# Fitting a minibinder to a HEPN domain protein

A phenylalanine sits on a helix of the HEPN domain protein from Kyrpidia, offering an aromatic ring among charged neighbours. What should an 89-residue minibinder place against such a surface?

Target: MRSKESIDRGVGPTCAKHIPYKDISQIARKDVRYWIQEAYEDISTAYFLKRAGKRKLESAFFAHLAVEKAIKSLVAQNTHEVPPKIHNLVELAKRAGLHTTQDQREFLLMLNVYEIEGRYPAERAKILARTPDSRFEEILEKASGFIQWCTQRIK

Starting binder: MKNKKSQEELAEILKKNFSKEELEELFKLQIEYKKNGPDEKKRKKLAKKIAEKFKKKNGLSDEEAEELEEAIFEILKNGAALAKVLEEL

Folding the sequences together gives this model.
């Protein structure tokens, strides 16, 4: 049932190795549950794409989507409205009423770079060329930790 | 519920029905779908469009096309099976 958590757990020190994911079946509101479930699916996809090494930029894109959707679960919960159709993670965190640390805010700003679907192919290639492999690992680690942090705030 | 295919079953369906080039194209379509947030109506329409294209190309029966459509419907939401298959290529 929880096999994908072992993959997330093996990633990095900033997430703490034993932060448990909440069992999302306990979340009563369907809209909140659907957003956080989408986040878990997308972060899982990001890990599979990163593992092969061939699709690192796409892995970072799915990590961005996962974090976006985790924040949108809190927008839905805290405002009782449909989350806005925006991709800026810092703005979404503000809309959710989240009090992020400076480190979290810096991570969200950096992760915005990897919202790559609106970028031209040459721009995507430039981002990939300047992004070291350790950055892709850091993205997965911090994204997983941020999603866990969001999950802990779901009532 | 009990009728939904496992990620392993979805991966086998992908390998059976799609060439490497077609898997790459499906991945681009999945990304396009995922970037706009969950929308079950759009997902259903997209899955139907994709399955119909492959029905024509590969000469699938109506039943085969419907089974493929249902698999694509799930794959568009949860990309793990597609990502696994792409990793193997």
């Amino acid at each position: 049932m929880r096999s994908k958590e072992s993959i997330d757990r093996g990633v990095g020190p900033t997430c703490a190795k034993h932060i448990p994911y909440k069992d999302i079946s306990q979340i009563a509101r369907k809209d909140v549950r659907y957003w956080i479930q989408e986040a878990y699916e997308d972060i899982s996809t990001a890990y599979f794409l990163k593992r092969a090494g061939k699709r690192k930029l796409e892995s970072a894109f799915f990590a961005h989507l996962a974090v976006e959707k985790a924040i949108k679960s809190l927008v839905a919960q805290n405002t009782h409205e449909v989350p806005p159709k925006i991709h800026n993670l810092v703005e979404l965190a503000k809309r959710a009423g989240l009090h992020t640390t400076q480190d979290q805010r810096e991570f969200l700003l950096m992760l915005n770079v990897y919202e790559i679907e609106g970028r031209y192919p040459a721009e995507r290639a430039k981002i990939l060329a300047r992004t070291p492999d350790s950055r892709f690992e850091e993205i997965l680690e911090k994204a997983s930790g941020f999603i866990q942090w969001c999950t802990q705030r779901i009532k | 519920m009990k009728n939904k295919k496992s990620q392993e079953e979805l991966a086998e369906i992908l390998k059976k029905n799609f060439s490497k080039e077609e898997l790459e194209e499906l991945f681009k379509l999945q990304i396009e779908y995922k970037k706009n947030g969950p929308d079950e109506k759009k997902r259903k329409k997209l899955a139907k469009k994709i399955a119909e294209k492959f029905k024509k190309k590969n000469g699938l029966s109506d039943e085969e096309a419907e089974e493929l459509e249902e698999a694509i419907f799930e794959i568009l939401k949860n990309g793990a099976a597609l990502a696994k298959v792409l990793e193997e290529l």

All structures and outcomes here come from computed predictions of the interface, and no affinity has been measured. Each round makes replacements in the best binder so far, called the reference.

## Round 1

What happens with L23F in helix 2, plus A81G and E88K in helix 5?

Result: The set is predicted to be severely damaging. None of these positions steadily touches the target, before or after. Elsewhere, binder K77 and N78 stop packing on target E41, and contacts with target F48 rearrange. The effect seems indirect and cannot be assigned to one replacement.

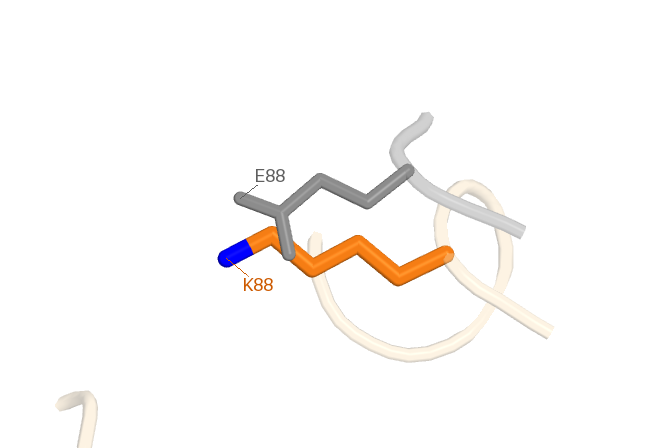
E88K, with the old side chain gray and the new one orange; target residues, blue in close-ups, are too distant to appear. In every panel, a dashed line is a polar contact in that particular model; a bond that most other predictions lack is treated as absent in the text.

## Round 2

How does the binder fare with E24Y and F27L in helix 2, and L86W in helix 5?

Result: It comes out far behind in the prediction, with no reliable placement on the target. In the reference, binder E24 forms a salt bridge with target R55, binder L86 packs against that arginine, and binder F27 lies against target L49, E58 and F62. Losing the charge, shrinking the ring to leucine or adding tryptophan's bulk could each be responsible.

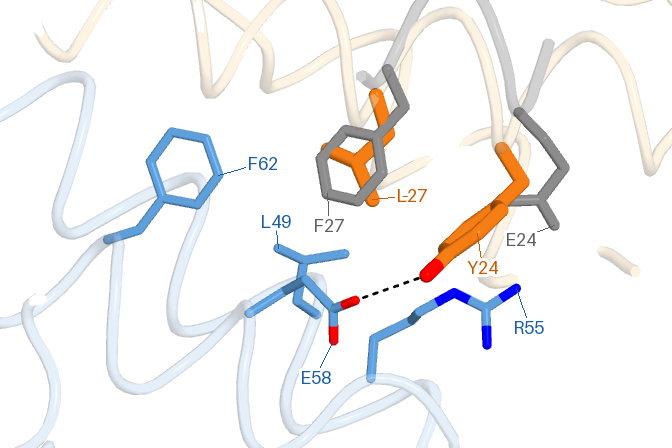
F27L and E24Y beside target L49, R55, E58 and F62.

## Round 3

What about F27Y, I31F and A80V?

Result: They are predicted to destabilize the complex greatly, leaving its arrangement uncertain. Binder I31 ordinarily rests on target F61, F62 and E117, and binder A80 on target F48. All three replacements enlarge a packing side chain, so crowding is a plausible cause.

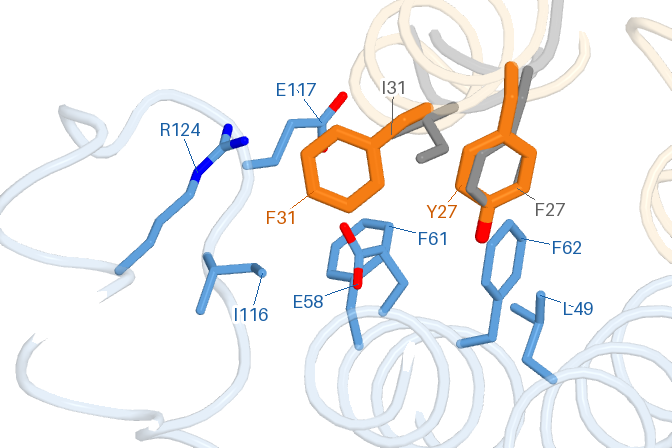
F27Y and I31F near target L49, F61, F62 and E117.

## Round 4

What follows from I31M, A81G and L82M?

Result: The set is predicted to be advantageous and becomes the reference. Binder M31 keeps isoleucine's partners and also reaches target E58, perhaps because an unbranched, flexible chain adapts better to the aromatic surface. Binder K34 gains a salt bridge to target E41, and binder K35 settles against target F61 and L65. Positions 81 and 82 make no steady contact, but the credit remains shared.

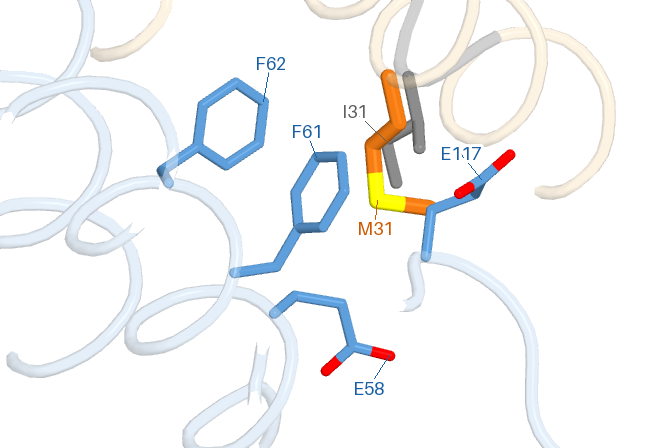
I31M among target E58, F61, F62 and E117.

## Round 5

How do Q30A, K34R and K35R, all in helix 2, affect the complex?

Result: This variant comes out behind in the prediction. Binder R34 keeps the lysine's salt bridges to target E38, E41 and D42. Binder R35 keeps the bridge to target E115 and adds a hydrogen bond to target H87, but loses the bridge to target E117. Neither residue at binder position 30 makes steady contact, and the cause remains unclear.

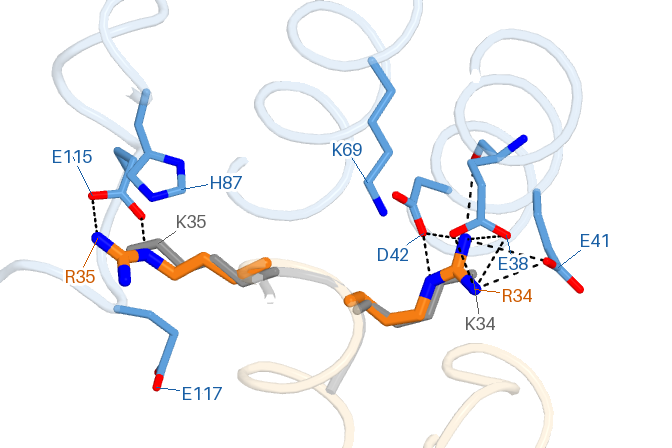
K34R and K35R with target E38, E41, D42, H87, E115 and E117.

## Round 6

Where do F27Y, G79E and A80S lead?

Result: They are predicted to be highly damaging, and no dependable binding arrangement emerges. Binder G79, in the loop before helix 5, only grazes target T45, and a glutamate might not fit there. The other replacements bring hydroxyl groups to largely nonpolar packing sites, which could also be costly.

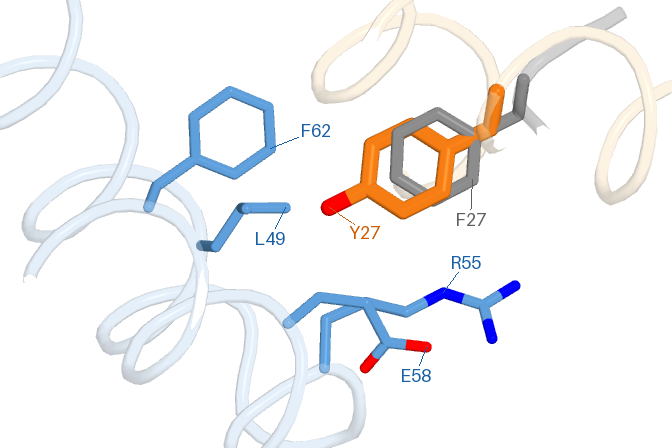
F27Y near target L49, R55, E58 and F62.

## Round 7

What does L89I do at the binder's C-terminus?

Result: It is predicted to be tolerated, with no clear change, and the reference stays. The leucine only brushes target K54, and isoleucine has no steady partner, suggesting that this side chain contributes little.

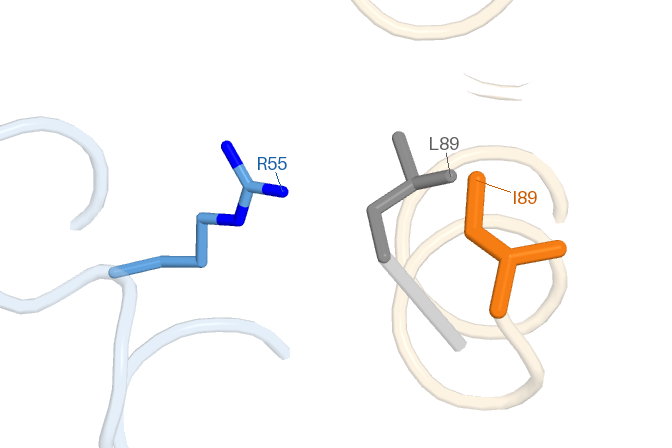
L89I near target R55.

## Round 8

What is the effect of E24D, E32V and L86Y?

Result: Together they are predicted to destabilize the complex. The local changes look reasonable: binder D24 keeps the salt bridge to target R55, binder Y86 adds a hydrogen bond to it, and binder V32 replaces a like-charge encounter with packing on target E117. However, binder K35 loses its packing on target F61 and L65 and its hydrogen bond to the backbone of target E115, which may outweigh those gains.

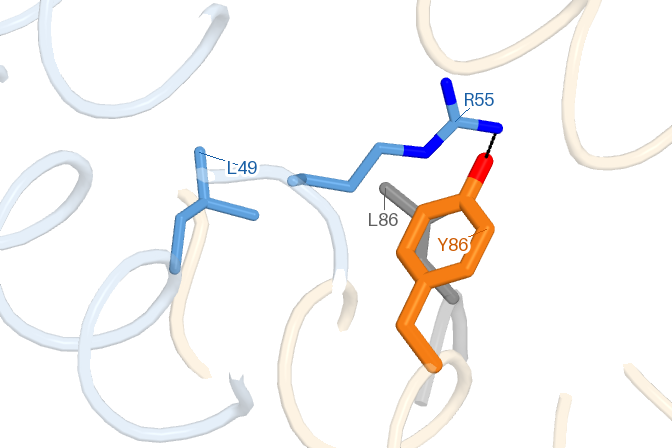
L86Y beside target L49 and R55.

## Round 9

What comes of N78G, in the loop between helices 4 and 5?

Result: It comes out ahead in the prediction and becomes the reference. The asparagine has no steady partner, and the glycine only skims target T45, but neighbouring binder G79 now makes a backbone hydrogen bond to that threonine. Glycine's conformational freedom probably helps the loop settle. The same bond appears in round 8, so it does not guarantee a gain.

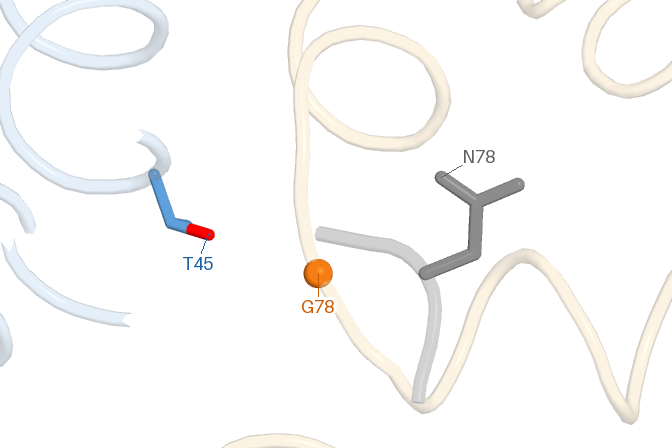
N78G beside target T45.

## Round 10

How does K35R behave alone?

Result: The prediction is essentially level, so lysine stays. Both residues pack on target F61, L65 and H87 and pair with target E115. Arginine gives up the salt bridge to target E117 while hydrogen bonding to target H87, apparently an even exchange.

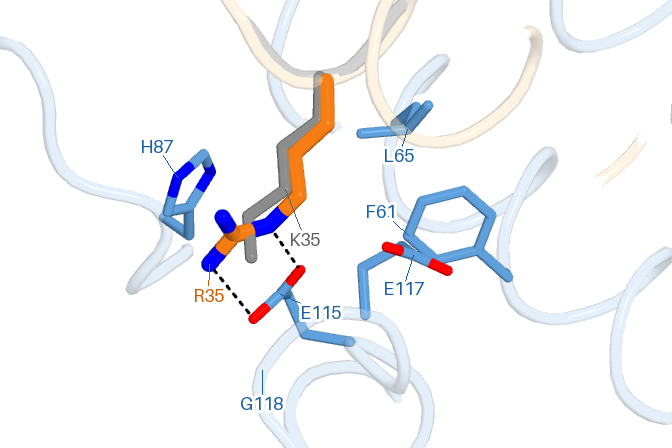
K35R among target F61, L65, H87, E115 and E117.

## Round 11

What do S19T, Q30L and K84L bring?

Result: The prediction puts them far behind. Binder Q30 packs on target F62 in the current reference, and leucine does likewise. Positions 19 and 84 have no steady partners. Binder K77 loses its packing on target E41, but that hardly explains so large a drop.

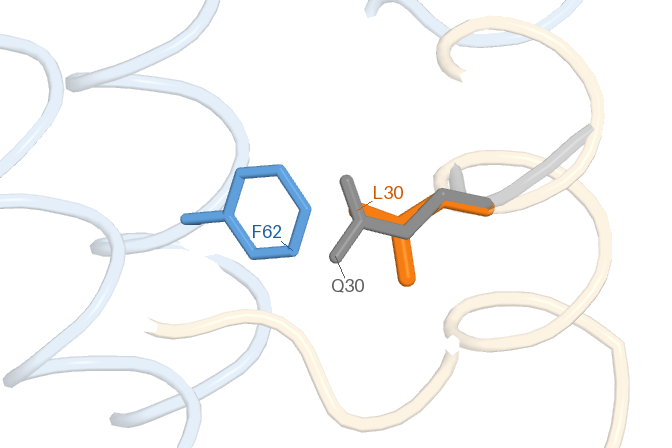
Q30L against target F62.

## Round 12

How does helix 2 respond to F27Y, M31Y and K34P?

Result: The combination is predicted to be severely damaging, and the binder cannot be placed with confidence. Proline removes the charge that pairs with target E38, E41 and D42, and it tends to break helices. The tyrosines may also crowd target F62. Every set containing F27Y fares badly, though none isolates it.

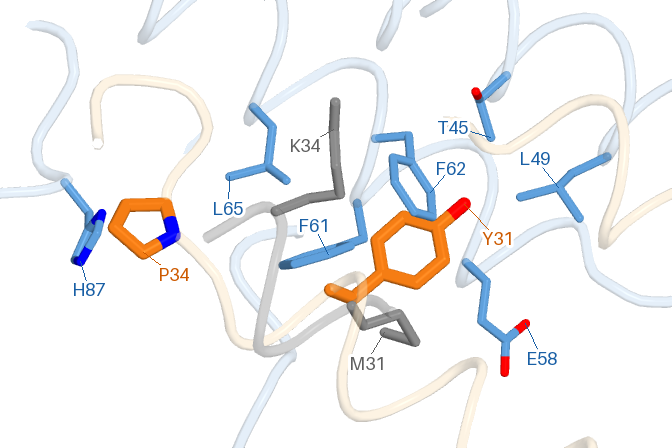
K34P and M31Y, laid onto the reference's pose, near target F61, F62 and L65.

## Round 13

What happens with K84E alone, in helix 5?

Result: It is predicted to destabilize the complex sharply. Neither side chain steadily touches the target, so contacts give no explanation. The positive charge may matter at longer range, toward this acidic site or within the binder, which would also fit the outcome with K84L in round 11.

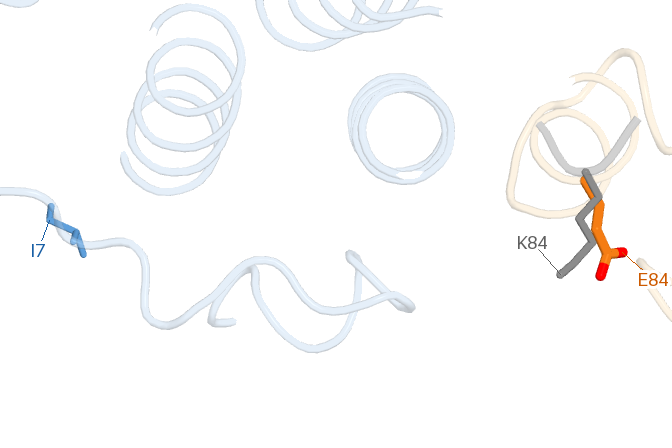
K84E near target I7.

## Round 14

How do E8R, K34L and E87N compare with the reference?

Result: They come out far behind in the prediction, and the binder shifts on the target. Binder L34 packs on target F62 and L65 but cannot form the salt bridges to target E38, E41 and D42, the likeliest cause. Binder position 87 moves from grazing target A52 and K54 to packing on target F48, while position 8 makes no steady contact.

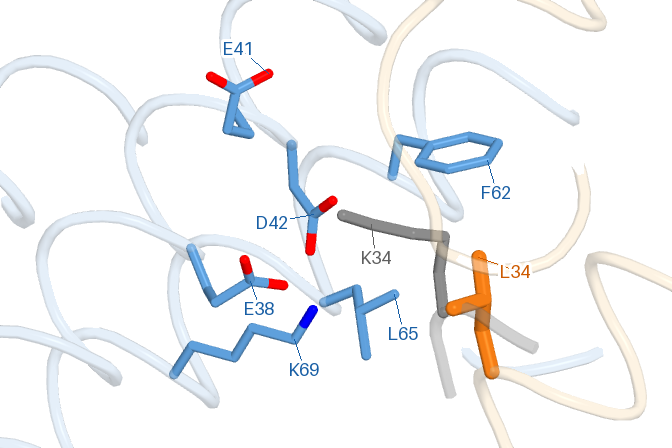
K34L near target E38, E41, D42, F62 and L65.

## Round 15

What does K34R do by itself?

Result: It is predicted to be tolerated, without a clear gain, so lysine remains. Arginine keeps the bridges to target E38 and D42, packs on target E41 instead of pairing with it, and hydrogen bonds to the backbone of target E38. Since each arginine is neutral alone, round 5 may reflect Q30A or the combination, although its reference was different.

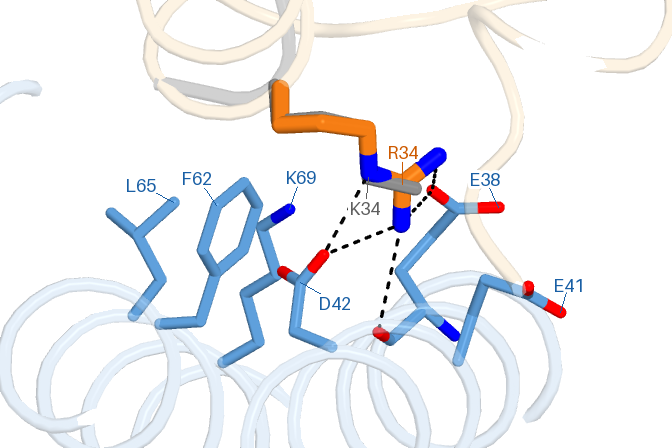
K34R with target E38, E41, D42, F62 and K69.

## What does this target want?

The best design comes from round 9. It carries I31M, N78G, A81G and L82M, and comes out far ahead of the start, with a confidently predicted interface.

Final binder: MKNKKSQEELAEILKKNFSKEELEELFKLQMEYKKNGPDEKKRKKLAKKIAEKFKKKNGLSDEEAEELEEAIFEILKGGAGMAKVLEEL

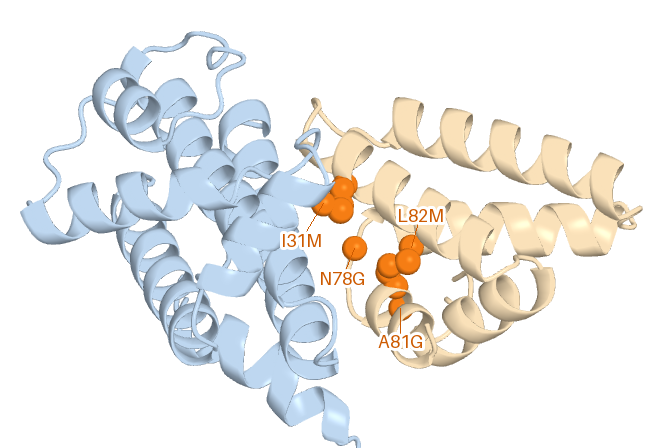
The final complex, target pale blue and binder pale orange, with side chains that differ from the start as orange spheres.

The predictions favor nonpolar packing bordered by complementary charges. Binder F27 and M31 cover the patch formed by target L49, F61 and F62, with binder Q30 alongside. Binder positions 34 and 35 suit long, positive side chains, facing target E38, E41 and D42, and target E115 and E117, respectively. Binder K77 also pairs with target E41, while binder E24 and L86 meet target R55. Glycines at binder positions 78 and 79 suit the approach to target T45, and small alanines at 80 and 83 lie against target F48.

The predictions argue against reversing the charge of binder K84, even though it lacks a steady contact. With less certainty, because these changes come only in combinations, they also disfavor replacing binder F27, putting aromatic rings at 31, enlarging A80 or removing the positive charge at 34.